Scientist: An arginine stands on one of the strands of this site, facing a glutamate of our nanobody. The target is a CENP-V/GFA domain-containing protein from Sphingomonadaceae.

Target sequence: MMLAGGCHCGAIRYEVASLPDRHSLCHCSDCRRSAGAPFVAWAIFPEADVTILAGTPKVRASSEHGRRHFCPDCGTGLFYTSAAIFPGLIDVQTATLDDPDAVPAPSAHIQVAERIGWIRDAHHLPEFERYPGPED

Starting nanobody: EVQLQESGGGLVQAGGSLRLSCAASGRTDNIQAMGWFRQAPGKEREFVAEIFWEDDETYYADSVKGRFTISRDNAKNTVYLQMNSLKPEDTAVYYCAALGTTQTITIYWGQGTQVTVSS

Here is the predicted structure of the unmutated complex.
Amino acid sequence: MMLAGGCHCGAIRYEVASLPDRHSLCHCSDCRRSAGAPFVAWAIFPEADVTILAGTPKVRASSEHGRRHFCPDCGTGLFYTSAAIFPGLIDVQTATLDDPDAVPAPSAHIQVAERIGWIRDAHHLPEFERYPGPED
Amino acid sequence: EVQLQESGGGLVQAGGSLRLSCAASGRTDNIQAMGWFRQAPGKEREFVAEIFWEDDETYYADSVKGRFTISRDNAKNTVYLQMNSLKPEDTAVYYCAALGTTQTITIYWGQGTQVTVSS
Repeated sequence: MMLAGGCHCGAIRYEVASLPDRHSLCHCSDCRRSAGAPFVAWAIFPEADVTILAGTPKVRASSEHGRRHFCPDCGTGLFYTSAAIFPGLIDVQTATLDDPDAVPAPSAHIQVAERIGWIRDAHHLPEFERYPGPED
Repeated sequence: EVQLQESGGGLVQAGGSLRLSCAASGRTDNIQAMGWFRQAPGKEREFVAEIFWEDDETYYADSVKGRFTISRDNAKNTVYLQMNSLKPEDTAVYYCAALGTTQTITIYWGQGTQVTVSS
């Protein structure tokens, strides 16, 4: 089974040849700041299962152990690796898949010690299919 | 495929210095970073130092800052780790690592070189 994904501008394309071992929502401050988002969805795969089809991600250290891979043209974060913590494995930001619903849903929130407090109850907020109107 | 060969390990007294070398061969055109990890008996492998190819940006573990210096020779795809003011706690097998990111995201590992710091 092949799942495809890429960055916002299309310069980097990748594919994944398997379903993930884990799919998690990470709330740590490093993930939040790196993505500019309240949490990041990660699915972890063996190195051999992730293939770059186009482009070359840039890599930077975000912490002693974490290495973040992103598109140098548009800034989209794609992968996370850690040789010390996850040897032989690659975390993929599942929001960058062409069809994120093709992977099993996340099974856990992790790093909730750093979770933004209002995210806990975000599923109770009113929902609007598009932009809310002035009377909403 | 990338192959890494470490050299320069050995026995040294506390306070001494050693310089490790790691030469990369094979398909080296997609290496974006090289660095060093170490593993003491009974402990997990830990990060030591890394240098990025694009801009020579370096990153160090807190335990070695100010004592170790990573550098490279771009023409030979070789990185060096200058280890000064060595302590017994630095005793470990030191592994060279290289990060390739073009077709796959792969971390390549060397065989390791022993560093032993005696009191």

Colleague: All the structures and binding outcomes here are predicted, not measured. Numbering runs sequentially along each chain, without an antibody scheme.

Scientist: Take Q32W+T101S in the binder. In CDR1, Q32 hydrogen-bonds to the backbone of target P57 and rests on V59. In CDR3, T101 grazes target I52, T56, P57 and H69. Is binding enhanced?

Colleague: No, predicted binding is diminished, and the variant has no reliable pose. Tryptophan may be too bulky there, but neither substitution is tested alone.

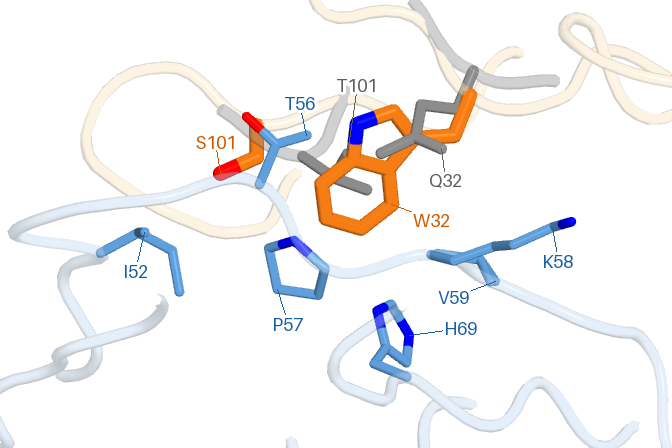
Q32W+T101S near target T56, P57 and V59, with old side chains gray, new ones orange and target residues blue. Dashes in these pictures mark polar contacts in a single prediction; the text follows the consensus of the predictions, so the two can differ.

Scientist: F52 in CDR2 lies across target V59, R60 and A61, while L99 in CDR3 contacts target V59 and H69. How does F52L+L99F affect the thermodynamic favourability of binding?

Colleague: It is predicted to go down, and no clear pose emerges. Leucine may cover that strand less well, or the new ring at 99 may crowd it.

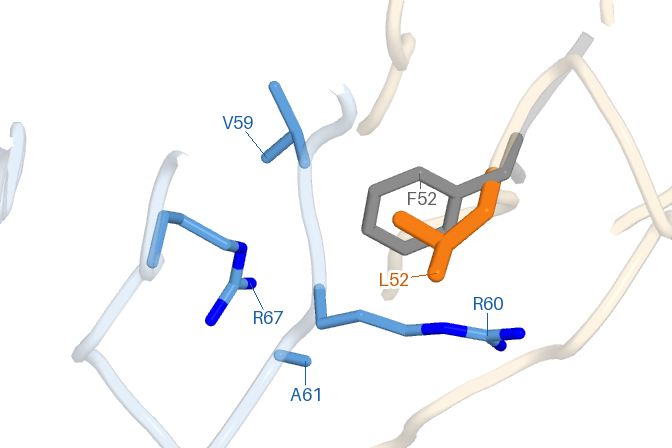
F52L beside target V59, R60, A61 and R67.

Scientist: Q32R+Q103K changes the glutamine on target P57 and V59, plus CDR3's Q103, which pairs backbone to backbone with target I52. Is it an improvement over the start?

Colleague: No, it is predicted to be on par, so the start remains the working design. R32 rests on target T56 instead. K103 keeps the backbone bond, which probably needs no particular side chain.

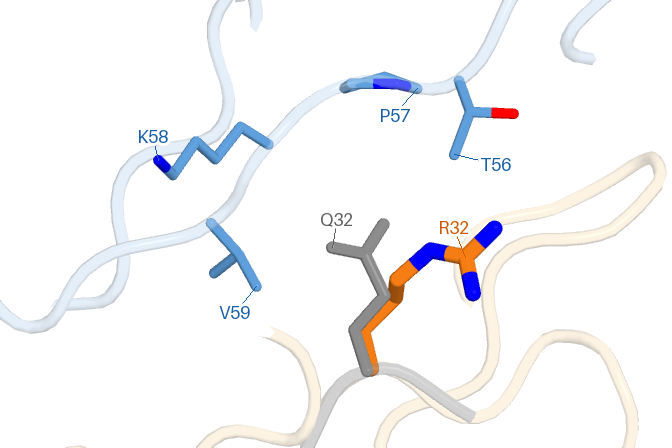
Q32R beside target T56, P57, K58 and V59.

Scientist: E50 in CDR2 forms a salt bridge with that arginine, target R67. F52 covers target V59 to A61, and CDR3's T102 brushes target I52 and G55. What does E50R+F52Q+T102W do to affinity?

Colleague: It lowers predicted affinity and leaves the pose uncertain. Repulsion between R50 and target R67 is plausible, though the other substitutions could contribute.

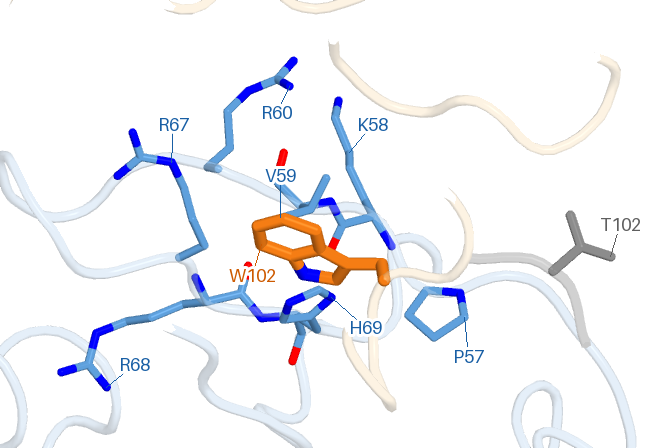
T102W laid onto the earlier design's pose, with target P57 to R60 and R67 to H69.

Scientist: I107 in CDR3 touches target A83, and its backbone hydrogen-bonds to target E47. Would you keep I107Y or drop it?

Colleague: Keep it; predicted binding improves, making this the working design. Y107 still touches A83, but the E47 bond is absent. The broad ring may fit this surface better, although the contacts alone don't explain the gain.

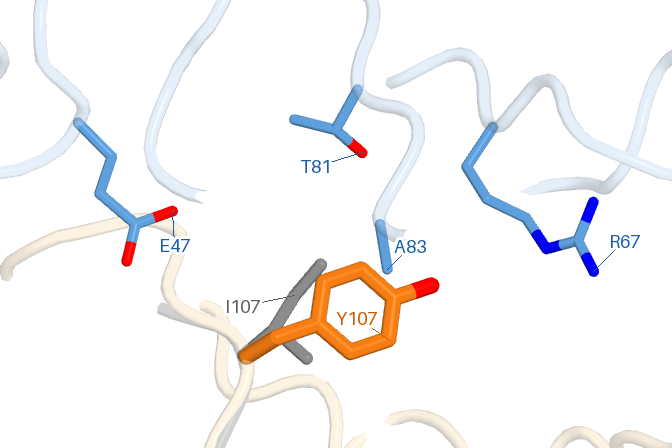
I107Y among target E47, R67, T81 and A83.

Scientist: A33 in CDR1 has no steady contact, and Q103 has its backbone bond with target I52. Is binding enhanced by A33T+Q103T?

Colleague: Yes, it is predicted to be enhanced, and both are carried forward. T33 grazes target V59, and T103 preserves the bond. Threonine favours extended backbones and might steady that pairing, but either substitution could be responsible.

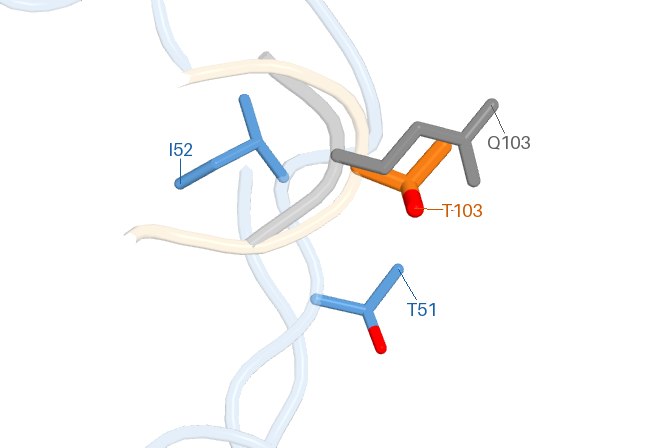
Q103T beside target T51 and I52.

Scientist: Y107 now touches target T81 and A83 and hydrogen-bonds to T81. E50 pairs with target R67, and CDR3's T104 skims target E47, A48 and V50. How does E50Q+T104I+Y107Q affect the favourability of binding?

Colleague: It falls sharply in the prediction, with no dependable pose. Glutamine supplies neither the charge at 50 nor the ring at 107, and either loss could matter, as could T104I.

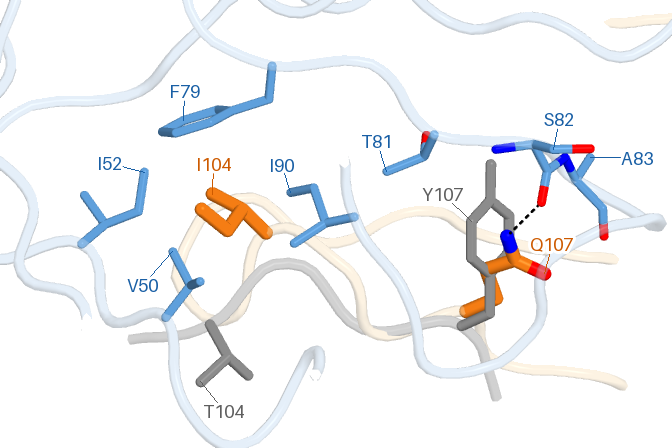
T104I+Y107Q with target V50, I52, F79, T81, A83 and I90.

Scientist: Y107L alone replaces the tyrosine on target T81 and A83. Is it an improvement over the working design?

Colleague: No, it is a large predicted step backward. L107 reaches A83 but not T81, and binder D62 loses its backbone bond to target E64. Hydrophobicity alone seems insufficient; tyrosine's reach or hydroxyl probably matters.

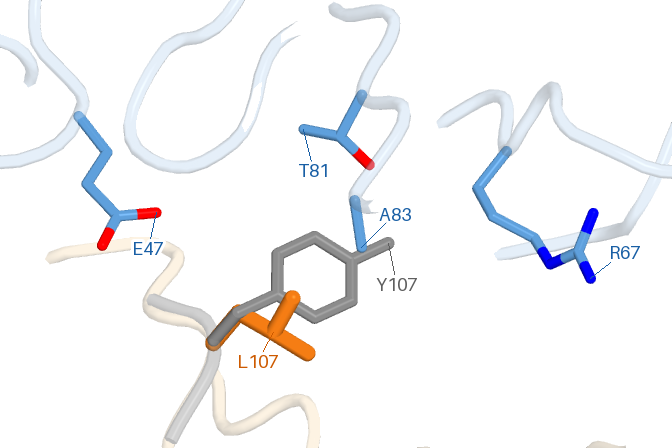
Y107L among target E47, R67, T81 and A83.

Scientist: T102 only brushes target I52. What does T102F do to affinity?

Colleague: Nothing meaningful; predicted affinity holds steady, and T102 stays. Binder T101 settles against target T56, but F102 still only skims I52, so the ring apparently finds little to bury itself against.

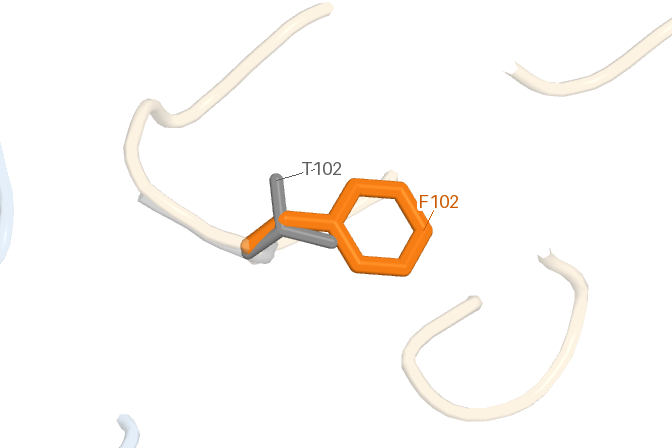
T102F, with no target residue close enough to be drawn.

Scientist: T33 grazes target V59, CDR2's E54 forms a salt bridge with target K58, and T103 pairs with the backbone of target I52. Would you keep T33K+E54Y+T103N or drop it?

Colleague: Drop it; predicted binding suffers badly, and the pose is unresolved. Removing an acid and adding a lysine may be unfavourable near target K58 and R60, but the three effects can't be separated.

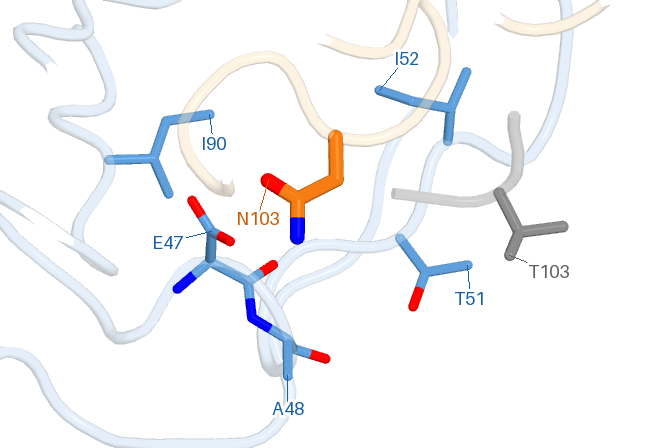
T103N laid onto the earlier design's pose, with target E47, A48, T51, I52 and I90.

Scientist: Q32 holds target P57 and V59, and Y107 holds target T81 and A83. Is binding enhanced by Q32K+Y107I?

Colleague: No, modelled binding is diminished. K32 only grazes target T56, P57 and V59. I107 keeps A83 and regains the backbone bond to target E47, but loses T81. Binder L99 gains target H69, while the links from E54 to target K58 and D62 to target E64 disappear. Losing tyrosine is a likely contributor, given Y107L.

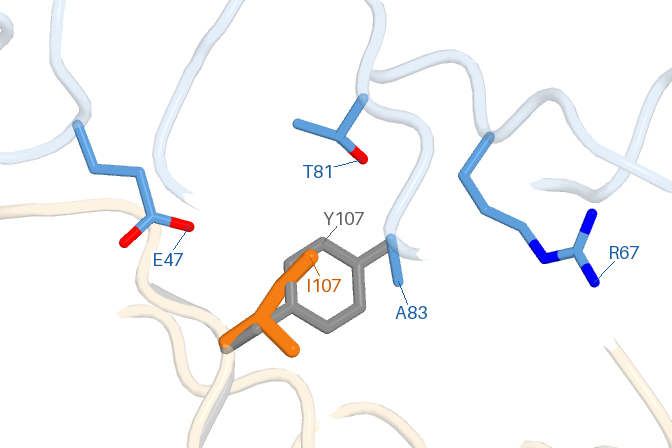
Y107I among target E47, R67, T81 and A83.

Scientist: F52R replaces only the ring lying over target V59, R60 and A61. How is the favourability of binding affected?

Colleague: It is computed to go down. R52 hydrogen-bonds to the backbone of V59 but brings positive charge near target K58. Binder Q32 also loses target V59, and framework F37 loses target A84. The new bond probably can't repay the lost packing and added repulsion.

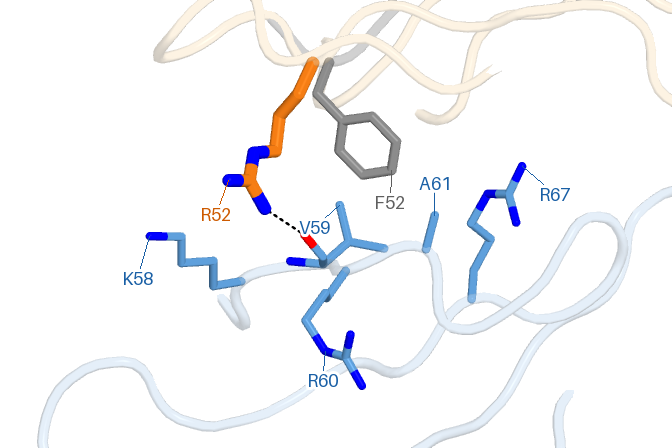
F52R beside target K58, V59, R60 and A61.

Scientist: E50F replaces the glutamate that lies against target R67 and pairs with its charge. Is that an improvement?

Colleague: No, it is predicted to be a major step backward, without a trustworthy pose. Rings can stack on arginine, but this spot seems to need the negative charge, or lacks room for a ring.

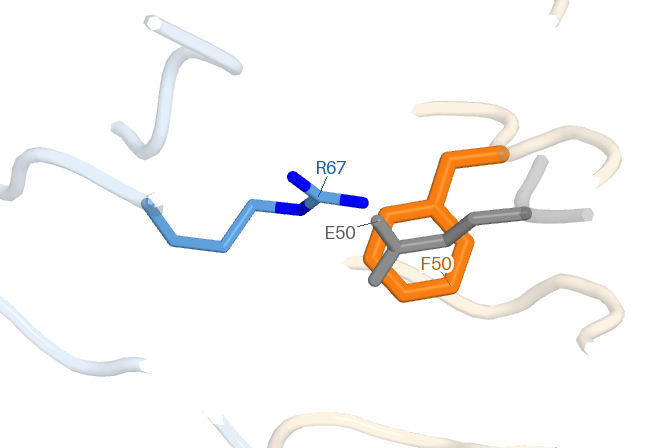
E50F beside target R67.

Scientist: Q32 bonds to the backbone of target P57 and leans on V59. What does Q32E do to affinity?

Colleague: It lowers the expected affinity. E32 only skims target T56 and V59. Glutamate cannot donate a hydrogen bond to a backbone carbonyl, but the R32 variant loses that bond without a net penalty, so the negative charge itself may be the problem.

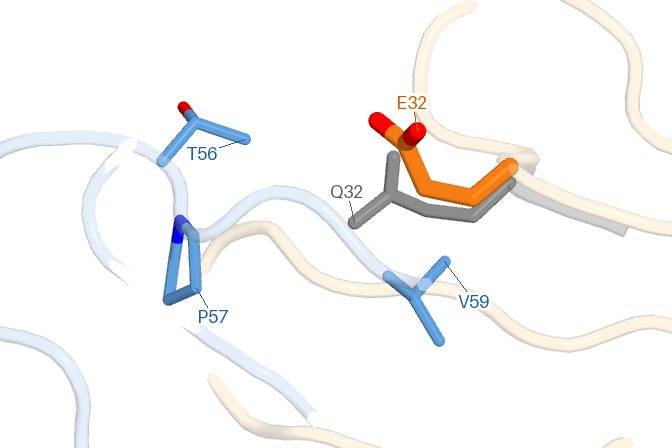
Q32E beside target T56, P57 and V59.

Scientist: W53 in CDR2 has no steady contact, T101 grazes target T56 and P57, and T102 grazes target I52. Would you keep W53L+T101I+T102G or drop it?

Colleague: Keep it; predicted binding improves, and all three join the working design. I101 now sits on target V59, while L53 makes no steady contact and G102 still grazes I52. Binder Q32 and L99 let go of V59, and Q32 loses its P57 bond. Isoleucine may cover the valine better, perhaps helped by glycine's flexibility, but no variant isolates this.

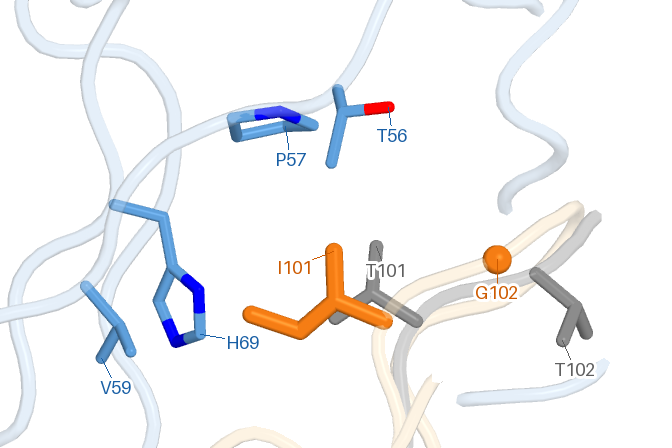
T101I+T102G near target T56, P57, V59 and H69.

Scientist: Y107 now touches target A83 and bonds through its backbone to target E47. F52 still covers target V59 to A61. Is binding enhanced by F52H+Y107F?

Colleague: No, predicted binding is greatly diminished. H52 only brushes V59 and R60, while F107 keeps tyrosine's contacts. Binder L99 gains target V59 and I105 gains target I52, without rescuing it. The smaller, more polar ring at 52 is the likelier cause, though the missing hydroxyl may count.

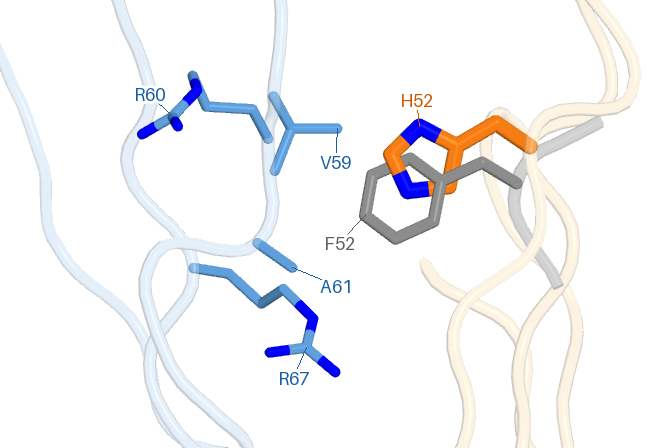
F52H beside target V59, R60, A61 and R67.

Scientist: D29 in CDR1 makes no lasting target contact. How does D29S affect the favourability of binding?

Colleague: It is essentially unaffected in the prediction, so D29 stays. S29 makes no lasting contact either, suggesting this position lies outside the interface.

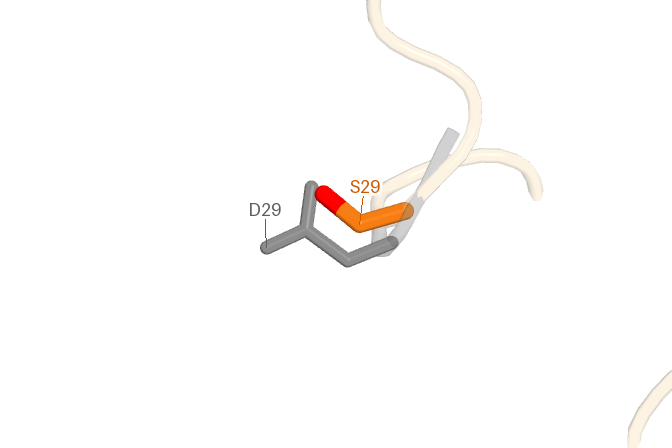
D29S, with no target residue close enough to be drawn.

Scientist: F52 spans target V59 to A61, I101 sits on V59, and CDR3's I105 nestles against target H69, F79 and I90. Is F52Y+I101T+I105E an improvement over the working design?

Colleague: No, it is a large predicted step backward, and no convincing pose forms. Burying glutamate in that mostly hydrophobic patch is probably costly, although the other substitutions also add polarity where side chains pack.

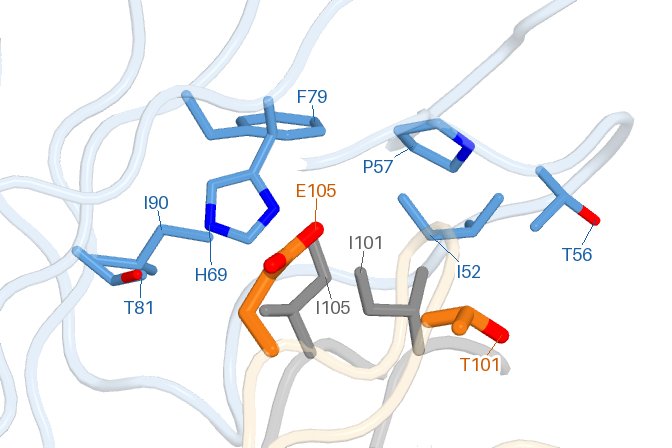
I101T+I105E laid onto the earlier design's pose, with target I52, H69, F79 and I90.

Scientist: Which design is best overall?

Colleague: The one carrying A33T+W53L+T101I+T102G+Q103T+I107Y. It is predicted to bind far better than the start, with a confidently modelled interface.

Final sequence: EVQLQESGGGLVQAGGSLRLSCAASGRTDNIQTMGWFRQAPGKEREFVAEIFLEDDETYYADSVKGRFTISRDNAKNTVYLQMNSLKPEDTAVYYCAALGIGTTITYYWGQGTQVTVSS

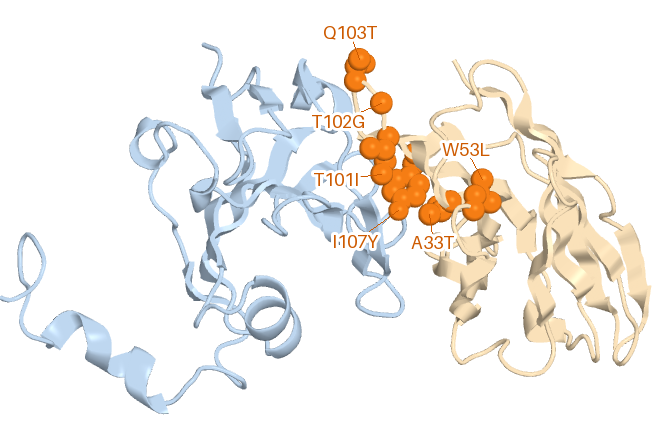
The whole final complex, with the target pale blue, the binder pale orange and side chains that differ from the start as orange spheres.

Scientist: So what does this target want from a binder?

Colleague: The predictions favour glutamate at binder position 50 against target R67, phenylalanine at 52 across target V59 to A61, and tyrosine at 107 beside target A83. Single substitutions support each. On evidence from combined changes, they also favour hydrophobic side chains at 101, on target V59, and at 105, against target H69, F79 and I90. Position 103 pairs with target I52 through its backbone, a bond several side chains allow.

Binder F37 and W109 on target A83, F47 and D62 at target E64, and Y59 on target A61 complete the modelled interface, though none is varied. Positions 29 and 102 look tolerant.

The predictions argue against removing the acid at 50, putting positive charge at 52, using an aliphatic side chain at 107 or placing an acid at 32. Less directly, they also disfavour smaller side chains at 52 and an acid at 105.